# Minibinder designs against a Ferrimicrobium DUF5318 domain-containing protein

Target sequence: MGEADPRRSRHSSFDGPALDLRLLRARVLGDLRRGNLTPVDVCDADRRLLDAATSFGIALRDACPVCDEAALRHVAYGFGKGLPASGQVVGGLLNDSSMLEVTDLSMCIVEVCTACRWNFLIERRFRR

Starting minibinder, 64 residues: MKFESEEEAISFLKELQKNAEIFGGKIVILIILEEFLNYIKGRYPELYKEAKKAYEELEKEIKQ

The predicted pose of the binder on its target:
């Protein structure tokens, strides 16, 4: 388990603190239902994010919480020393060898609807 | 919302600013920044001042 299991390799998962923003997501969606926010307020994903979600995102089984279309995706962006650029998409370009060399890697998971442009920062993971 | 160190909190602030600059979601990021400010208030006074400025700048951008 935590002792010397080599199959639980140093690149298999993030072991730094996770920041989970799903409760905040629920509050935002509640505000949308109550009319305190409108879709225009939150369906503002930029073209770059939509393109990244389309090209590199992982499709979810859940429908978009705003428009109900089957267009919901999660896309990951990485930050850290050794990455070619800060904020680089990691989900479609992940290479286990190259990611092992990145220090203080954080990964932001962004939920995106490619139909209505809903987007939300779901969680942040960190690897030392 | 929880951070293990001020360094981690500083990193998160920079990540939020980058997301708002490039990807949209500005009102959502403003809401996340509000939660962040509540957490770091009293814990990291200098970072709070910086994050408050970032919050106010984003708020002005949204309103204009």
């Amino acid at each position: 388990m935590g002792e010397a299991d080599p199959r639980r390799s140093r690149h298999s998962s993030f072991d730094g603190p996770a920041l989970d923003l799903r409760l905040l997501r629920a509050r935002v969606l509640g505000d949308l239902r109550r009319g305190n926010l409108t879709p225009v307020d939150v369906c503002d994903a930029d073209r770059r994010l939509l393109d990244a979600a389309t090209s590199f995102g992982i499709a979810l089984r859940d429908a978009c919480p705003v428009c109900d279309e089957a267009a919901l995706r999660h896309v990951a962006y990485g930050f850290g020393k050794g990455l070619p650029a800060s904020g680089q998409v990691v989900g479609g370009l992940l290479n286990d060898s190259s990611m092992l060399e990145v220090t203080d890697l954080s990964m932001c998971i962004v939920e995106v609807c490619t139909a209505c442009r809903w987007n939300f920062l779901i969680e942040r993971r960190f690897r030392r | 919302m929880k951070f293990e160190s001020e360094e981690e909190a500083i990193s998160f602030l920079k990540e939020l600013q980058k997301n708002a600059e490039i990807f949209g979601g500005k009102i959502v990021i403003l809401i996340i920044l509000e939660e962040f400010l509540n957490y770091i208030k009293g814990r990291y006074p200098e970072l709070y001042k910086e994050a408050k400025k970032a919050y106010e700048e984003l708020e002005k951008e949204i309103k204009q």

The site on the DUF5318 protein combined a largely hydrophobic strand surface (Y77, F79, C108, F120, L121) with neighbouring helices and loops. Its charged residues included the acidic D41, D44 and D46 and the basic R27, R48 and R124. The starting binder laid helix 1 across the strands, turned beside the acidic stretch, and set helix 2 against target L21, L24, V42 and F120.

All structures and binding outcomes here were computed, not measured. Each design was made from and compared with the baseline, the best design up to that point.

## 1. F12W+F23V

The F12W+F23V variant was predicted to bind far less strongly than the starting baseline. Binder F12 had rested on target L19, L121 and R124, while binder F23 lay against R48, L49 and Y77 and shared a backbone hydrogen bond with D46. The variant could not be placed reliably on the target, and neither edit could be blamed alone. Both were dropped.

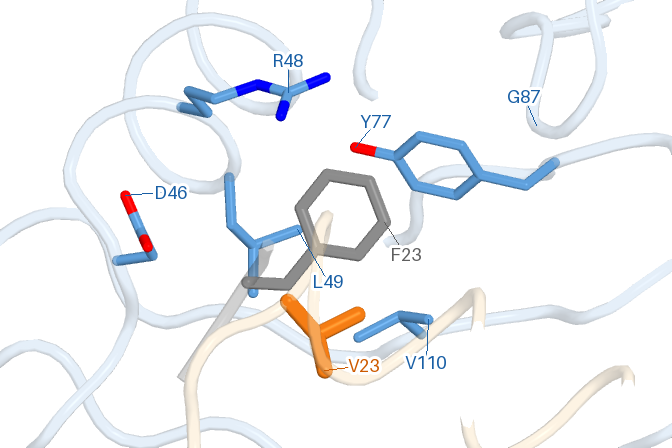
F23V, with the old side chain in gray, the new one in orange, and target residues including D46, R48, L49 and Y77 in blue. Only one of the repeated predictions is pictured each time, with dashes for its possible hydrogen bonds; the text follows the consensus of the predictions, so the two can differ.

## 2. G25D

Set against the baseline, G25D showed far inferior predicted binding. Binder G25, in the turn between helices 1 and 2, had hydrogen-bonded through its backbone to target D44. No dependable complex emerged with aspartate. The turn may need glycine's small size and backbone freedom, and a negative charge near target D41 and D44 may have added to the cost.

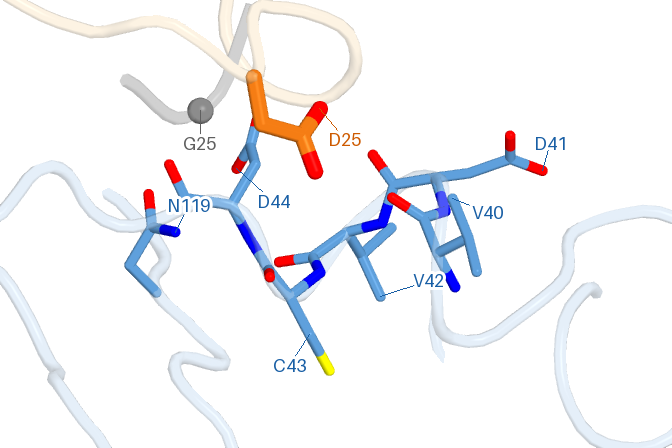
G25D laid onto the earlier design's pose, near target D41, V42, D44 and N119.

## 3. G25K+I31Q

With G25K+I31Q, predicted affinity fell. In the baseline, binder G25 bonded to target D44 and binder I31 leaned on target L24, but the variant's binding mode was uncertain. Lysine might have strained the turn despite its complementary charge, or polar glutamine might have suited the leucine poorly. The effects were not separated, and the baseline stood.

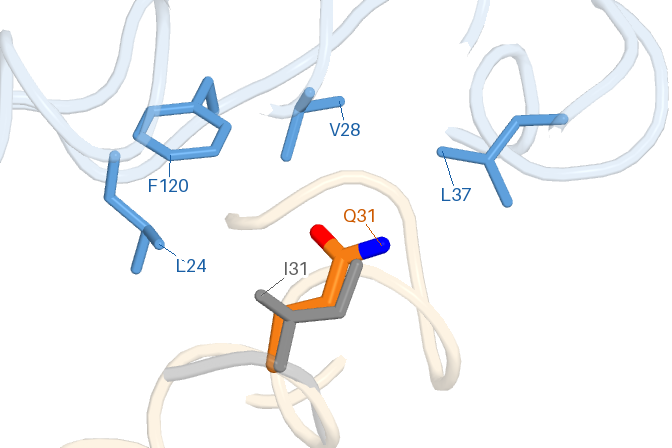
I31Q laid onto the earlier design's pose, with target L24, V28, L37 and F120.

## 4. F23T

The F23T variant was predicted to bind far more strongly than the baseline. At the end of helix 1, threonine preserved the backbone hydrogen bond to target D46 and the contact with L49, giving up R48 and Y77 while reaching V110. Binder E21 gained a backbone hydrogen bond to target R48, binder I22 met Y77, and binder I32 met F120. Hydrogen bonds from binder S11 to R124 and binder G25 to D44 were lost.

The smaller side chain may have let its neighbours settle closer to the target. F23T was carried forward.

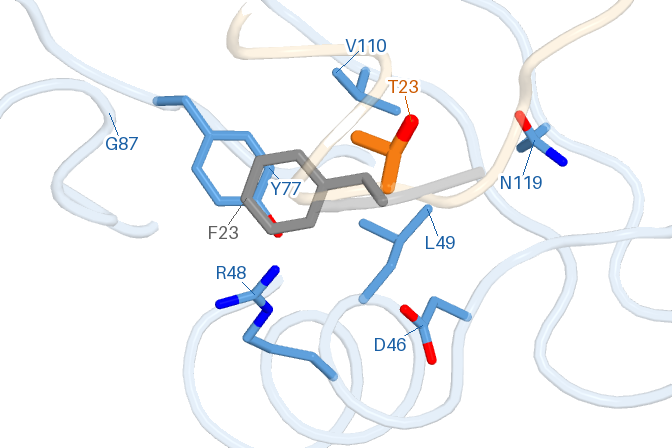
F23T among target D46, R48, L49, Y77 and V110.

## 5. K26A

Compared with the new baseline, K26A was inferior in modelled binding. Binder K26, at the start of helix 2, had only grazed target D44. Alanine made a backbone hydrogen bond there, but the bond from binder E21 to target R48 disappeared. That exchange did not clearly explain the decline; lysine may have supplied longer-range attraction to the acidic stretch. It was retained.

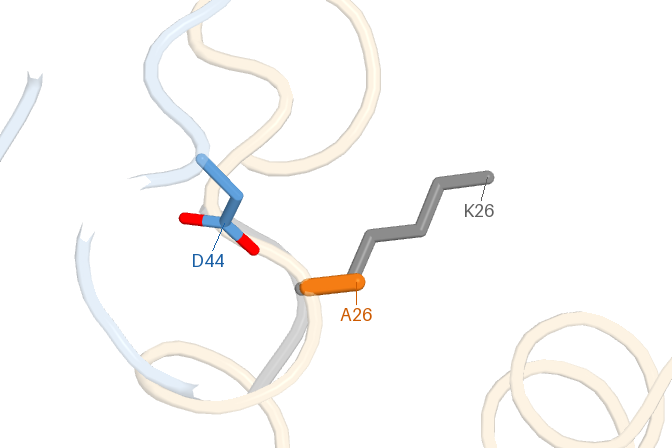
K26A beside target D44.

## 6. L16R+N19I

When helix 1 was modified by L16R+N19I, predicted affinity fell steeply. Binder L16 had made only slight contact with target L121, as had binder N19 with Y77, F79, C108 and V110. No trustworthy pose was obtained for the variant. Arginine could have been costly near this hydrophobic surface, or branched isoleucine could have fitted badly. Neither edit was tested alone or kept.

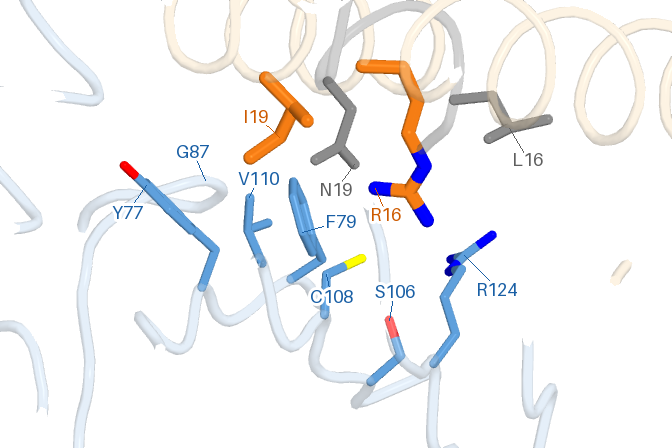
N19I and L16R, with target Y77, F79, C108, V110 and R124.

## 7. I27M

The I27M variant was computed to bind more strongly than the baseline. Early in helix 2, binder I27 had lain against target D41. Methionine kept that contact and added a backbone hydrogen bond to target D44. Its flexible, unbranched side chain plausibly allowed the main chain a better approach to the acidic loop. I27M joined F23T in the baseline.

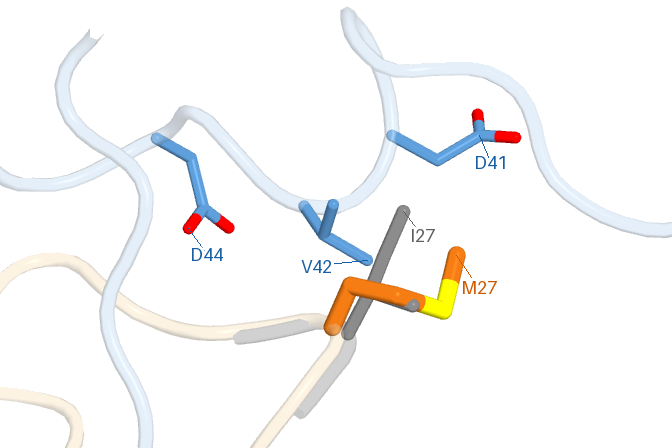
I27M next to target D41, V42 and D44.

## 8. I22Y

Against that baseline, the predicted binding of I22Y was far inferior. Binder I22, near the end of helix 1, had fitted against target Y77 and G87, whereas tyrosine merely brushed D46 and R48. Binder T23 picked up Y77, but binder M1 lost target L19. The aromatic ring was probably too large for the space that isoleucine filled, and the edit was discarded.

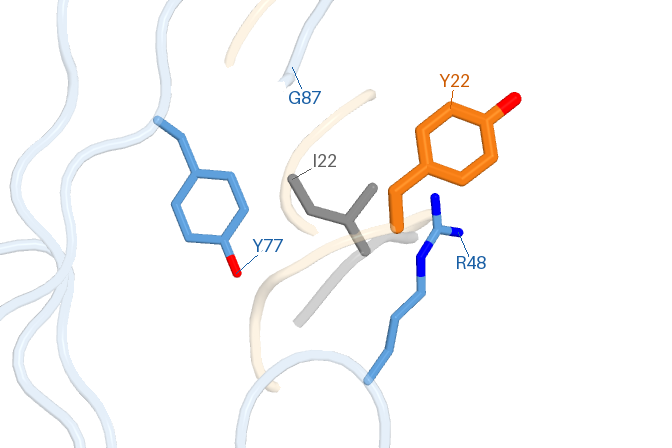
I22Y with target R48, Y77 and G87.

## 9. E21K+T23F

The edits E21K+T23F lowered predicted affinity sharply. Binder E21's backbone hydrogen bond to target R48 gave way to a marginal contact between K21 and D46. The restored binder F23 again covered R48, L49 and Y77. Binder I22 traded G87 for R48, and the backbone bond to D44 passed from binder M27 to G25.

This partial return to the starting arrangement agreed with the preference for threonine in design 4, although lysine's share of the loss was unknown. Both edits were dropped.

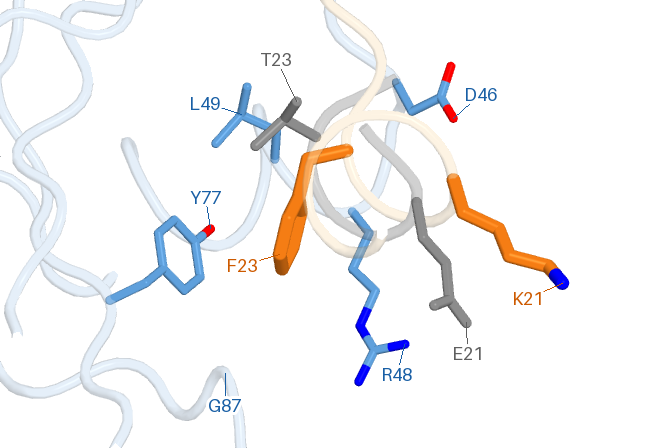
T23F and E21K, with target D46, R48, L49 and Y77.

## 10. F3L

The F3L variant was predicted to bind about as strongly as the baseline. In the binder's N-terminal loop, F3 had rested on target L19, while leucine only skimmed target L19 and R124. Loosening this contact made little difference, which suggested that the ring contributed little. The baseline kept F3.

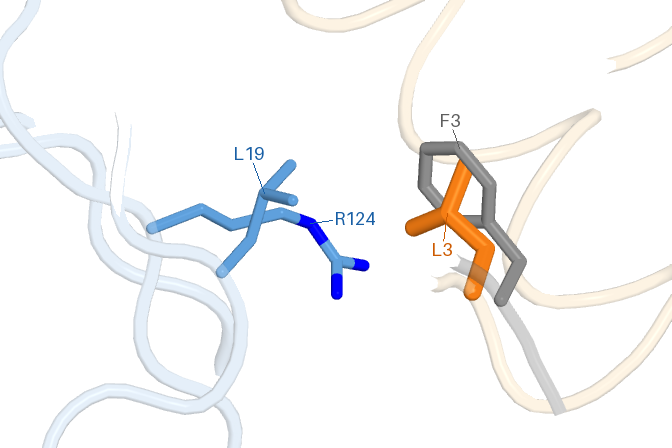
F3L near target L19 and R124.

## 11. I32R

Next to the baseline, I32R was far inferior in computed binding. Binder I32 had projected from helix 2 into a hydrophobic cluster of target L21, L24, F120 and L121. With arginine, the binder had no well-defined position on the target. Burying a long, charged side chain among those residues was the likely problem, and isoleucine stayed.

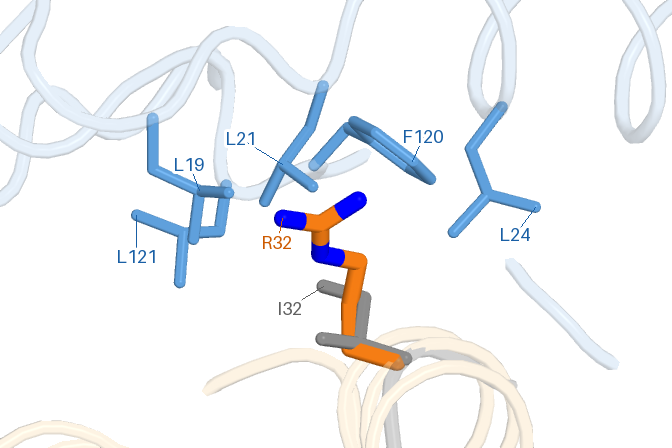
I32R laid onto the earlier design's pose, among target L21, L24, F120 and L121.

## 12. N19L+V28T

With N19L+V28T, predicted affinity rose. Binder N19 had scarcely reached the strand surface, but leucine sat against target Y77, F79, C108 and L121. In helix 2, binder T28 kept valine's contacts with target V42 and F120 and added hydrogen bonds to the backbone and side chain of N119. Binder E15 also gained contact with C108, and binder T23 with Y77.

Leucine appeared to fill a hydrophobic gap, while threonine offered a hydroxyl on a valine-like shape. Neither could be credited alone, and both entered the baseline.

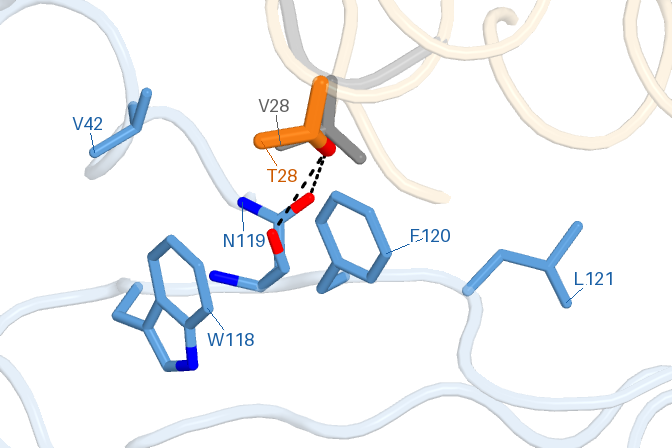
V28T with target V42, W118, N119 and F120.

## 13. M27H

The M27H variant was expected to bind about as strongly as the updated baseline. Histidine reproduced methionine's contact with target D41 and its backbone hydrogen bond to D44. Both residues lack isoleucine's branch close to the main chain, consistent with backbone access mattering more here than a particular side-chain chemistry. M27 remained.

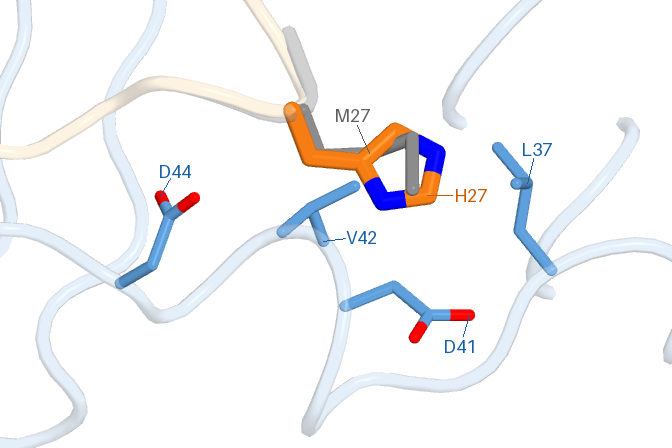
M27H beside target L37, D41, V42 and D44.

## 14. I31V

Set against the baseline, I31V was essentially indistinguishable in predicted binding. Valine touched target L24 and V28 from helix 2, just as isoleucine had. The shorter hydrophobic side chain apparently sufficed to cover this part of the target helix. It brought no clear gain and was not carried forward.

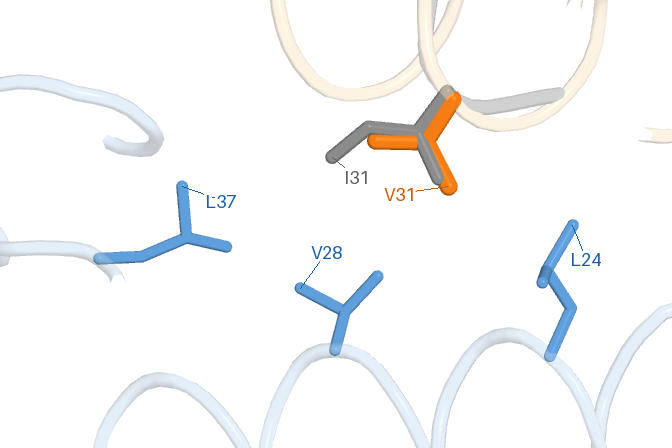
I31V facing target L24, V28 and L37.

## 15. E15R+T23G

After the edits E15R+T23G, predicted affinity fell a long way. Binder R15 kept glutamate's contacts with target F79, C108 and S106, but formed its salt bridge with E123 instead of R124. Binder G23 held the backbone bond to D46 while losing L49 and Y77.

The pose shifted. Binder E8 and F12 lost target R124, binder L19 exchanged F79 for V110, and binder G25 and T28 made new contacts with N119. Charge reversal near R124, the missing side chain at position 23, or both could have been responsible. Neither edit was kept.

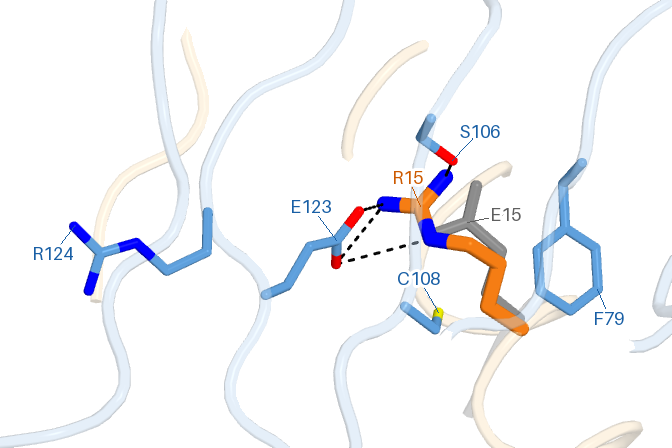
E15R with target F79, S106, C108, E123 and R124.

## 16. E15P

The E15P variant was predicted to bind roughly as strongly as the baseline. Proline retained contact with target F79 but gave up C108, the hydrogen bond to S106 and the salt bridge with R124. Binder E8 also lost its bridge to R124 while meeting F126, and binder M1 left target L19.

New hydrogen bonds from binder S11 to R124 may have compensated, though the contacts did not fully explain why a helix tolerated proline. E15 stayed in the baseline.

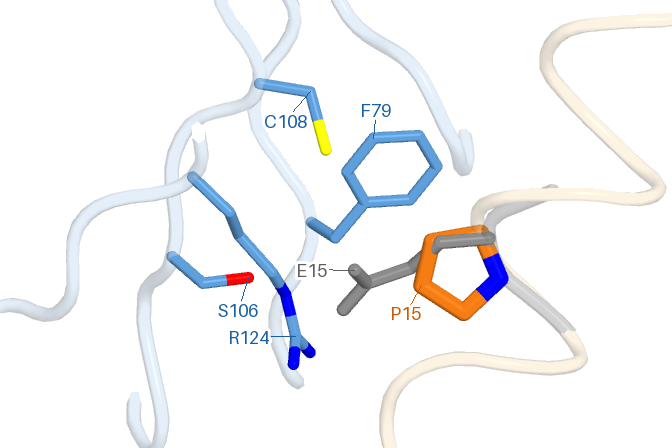
E15P near target F79, S106, C108 and R124.

## 17. E21T

In modelled binding, E21T was about level with the baseline. Late in helix 1, threonine made the same backbone hydrogen bond to target R48 as glutamate. Because that bond used the main chain, the negative charge was probably dispensable. The baseline was left unchanged.

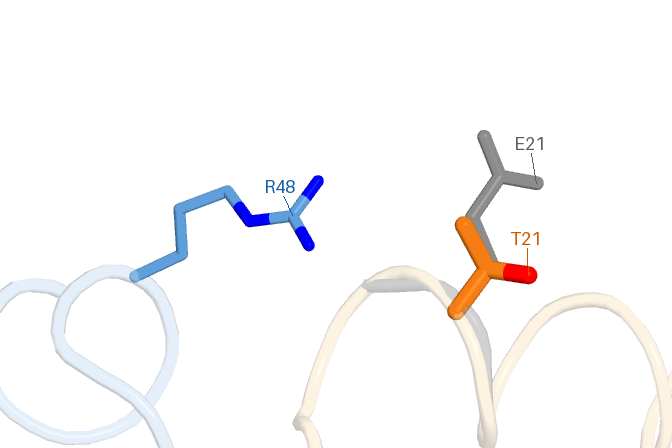
E21T beside target R48.

## The resulting binder

The best design overall was design 12, which carried N19L+F23T+I27M+V28T. It was predicted to bind far more strongly than the starting binder, and its interface was modelled with confidence.

Its sequence: MKFESEEEAISFLKELQKLAEITGGKMTILIILEEFLNYIKGRYPELYKEAKKAYEELEKEIKQ

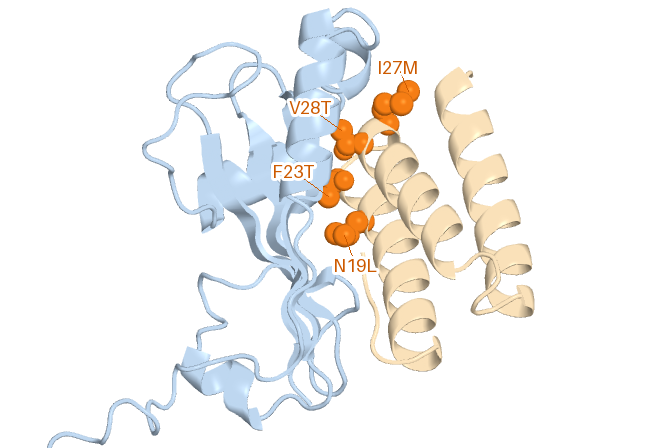
The whole final complex, with the target in pale blue, the binder in pale orange, and side chains that differ from the start as orange spheres.

## What the predictions favored

The predictions favored hydrophobic contacts from both helices, joined by a compact turn at the target's acidic stretch. On helix 1, the best binder had leucine at 19 over the strands, isoleucine at 22 against target Y77, and threonine rather than phenylalanine at 23. On helix 2, it had threonine at 28 bonding to target N119 and isoleucine at 32 in the hydrophobic cluster. The residues at 19 and 28 were supported only as a pair. Either isoleucine or valine served at 31.

Near target D44 and D46, backbone hydrogen bonds went with a preference for glycine at binder position 25, lysine at 26, and methionine or histidine at 27. Binder F12 covered target L19, L121 and R124 but was never edited alone. Positions 3, 15 and 21 each tolerated a substitution without gain.

The clearest things to avoid were aromatic bulk at 22 or 23, aspartate at 25, alanine at 26 and arginine at 32. The predictions also disfavored F12W+F23V, G25K+I31Q, L16R+N19I and E15R+T23G, but those warnings applied to the pairs rather than to any single edit.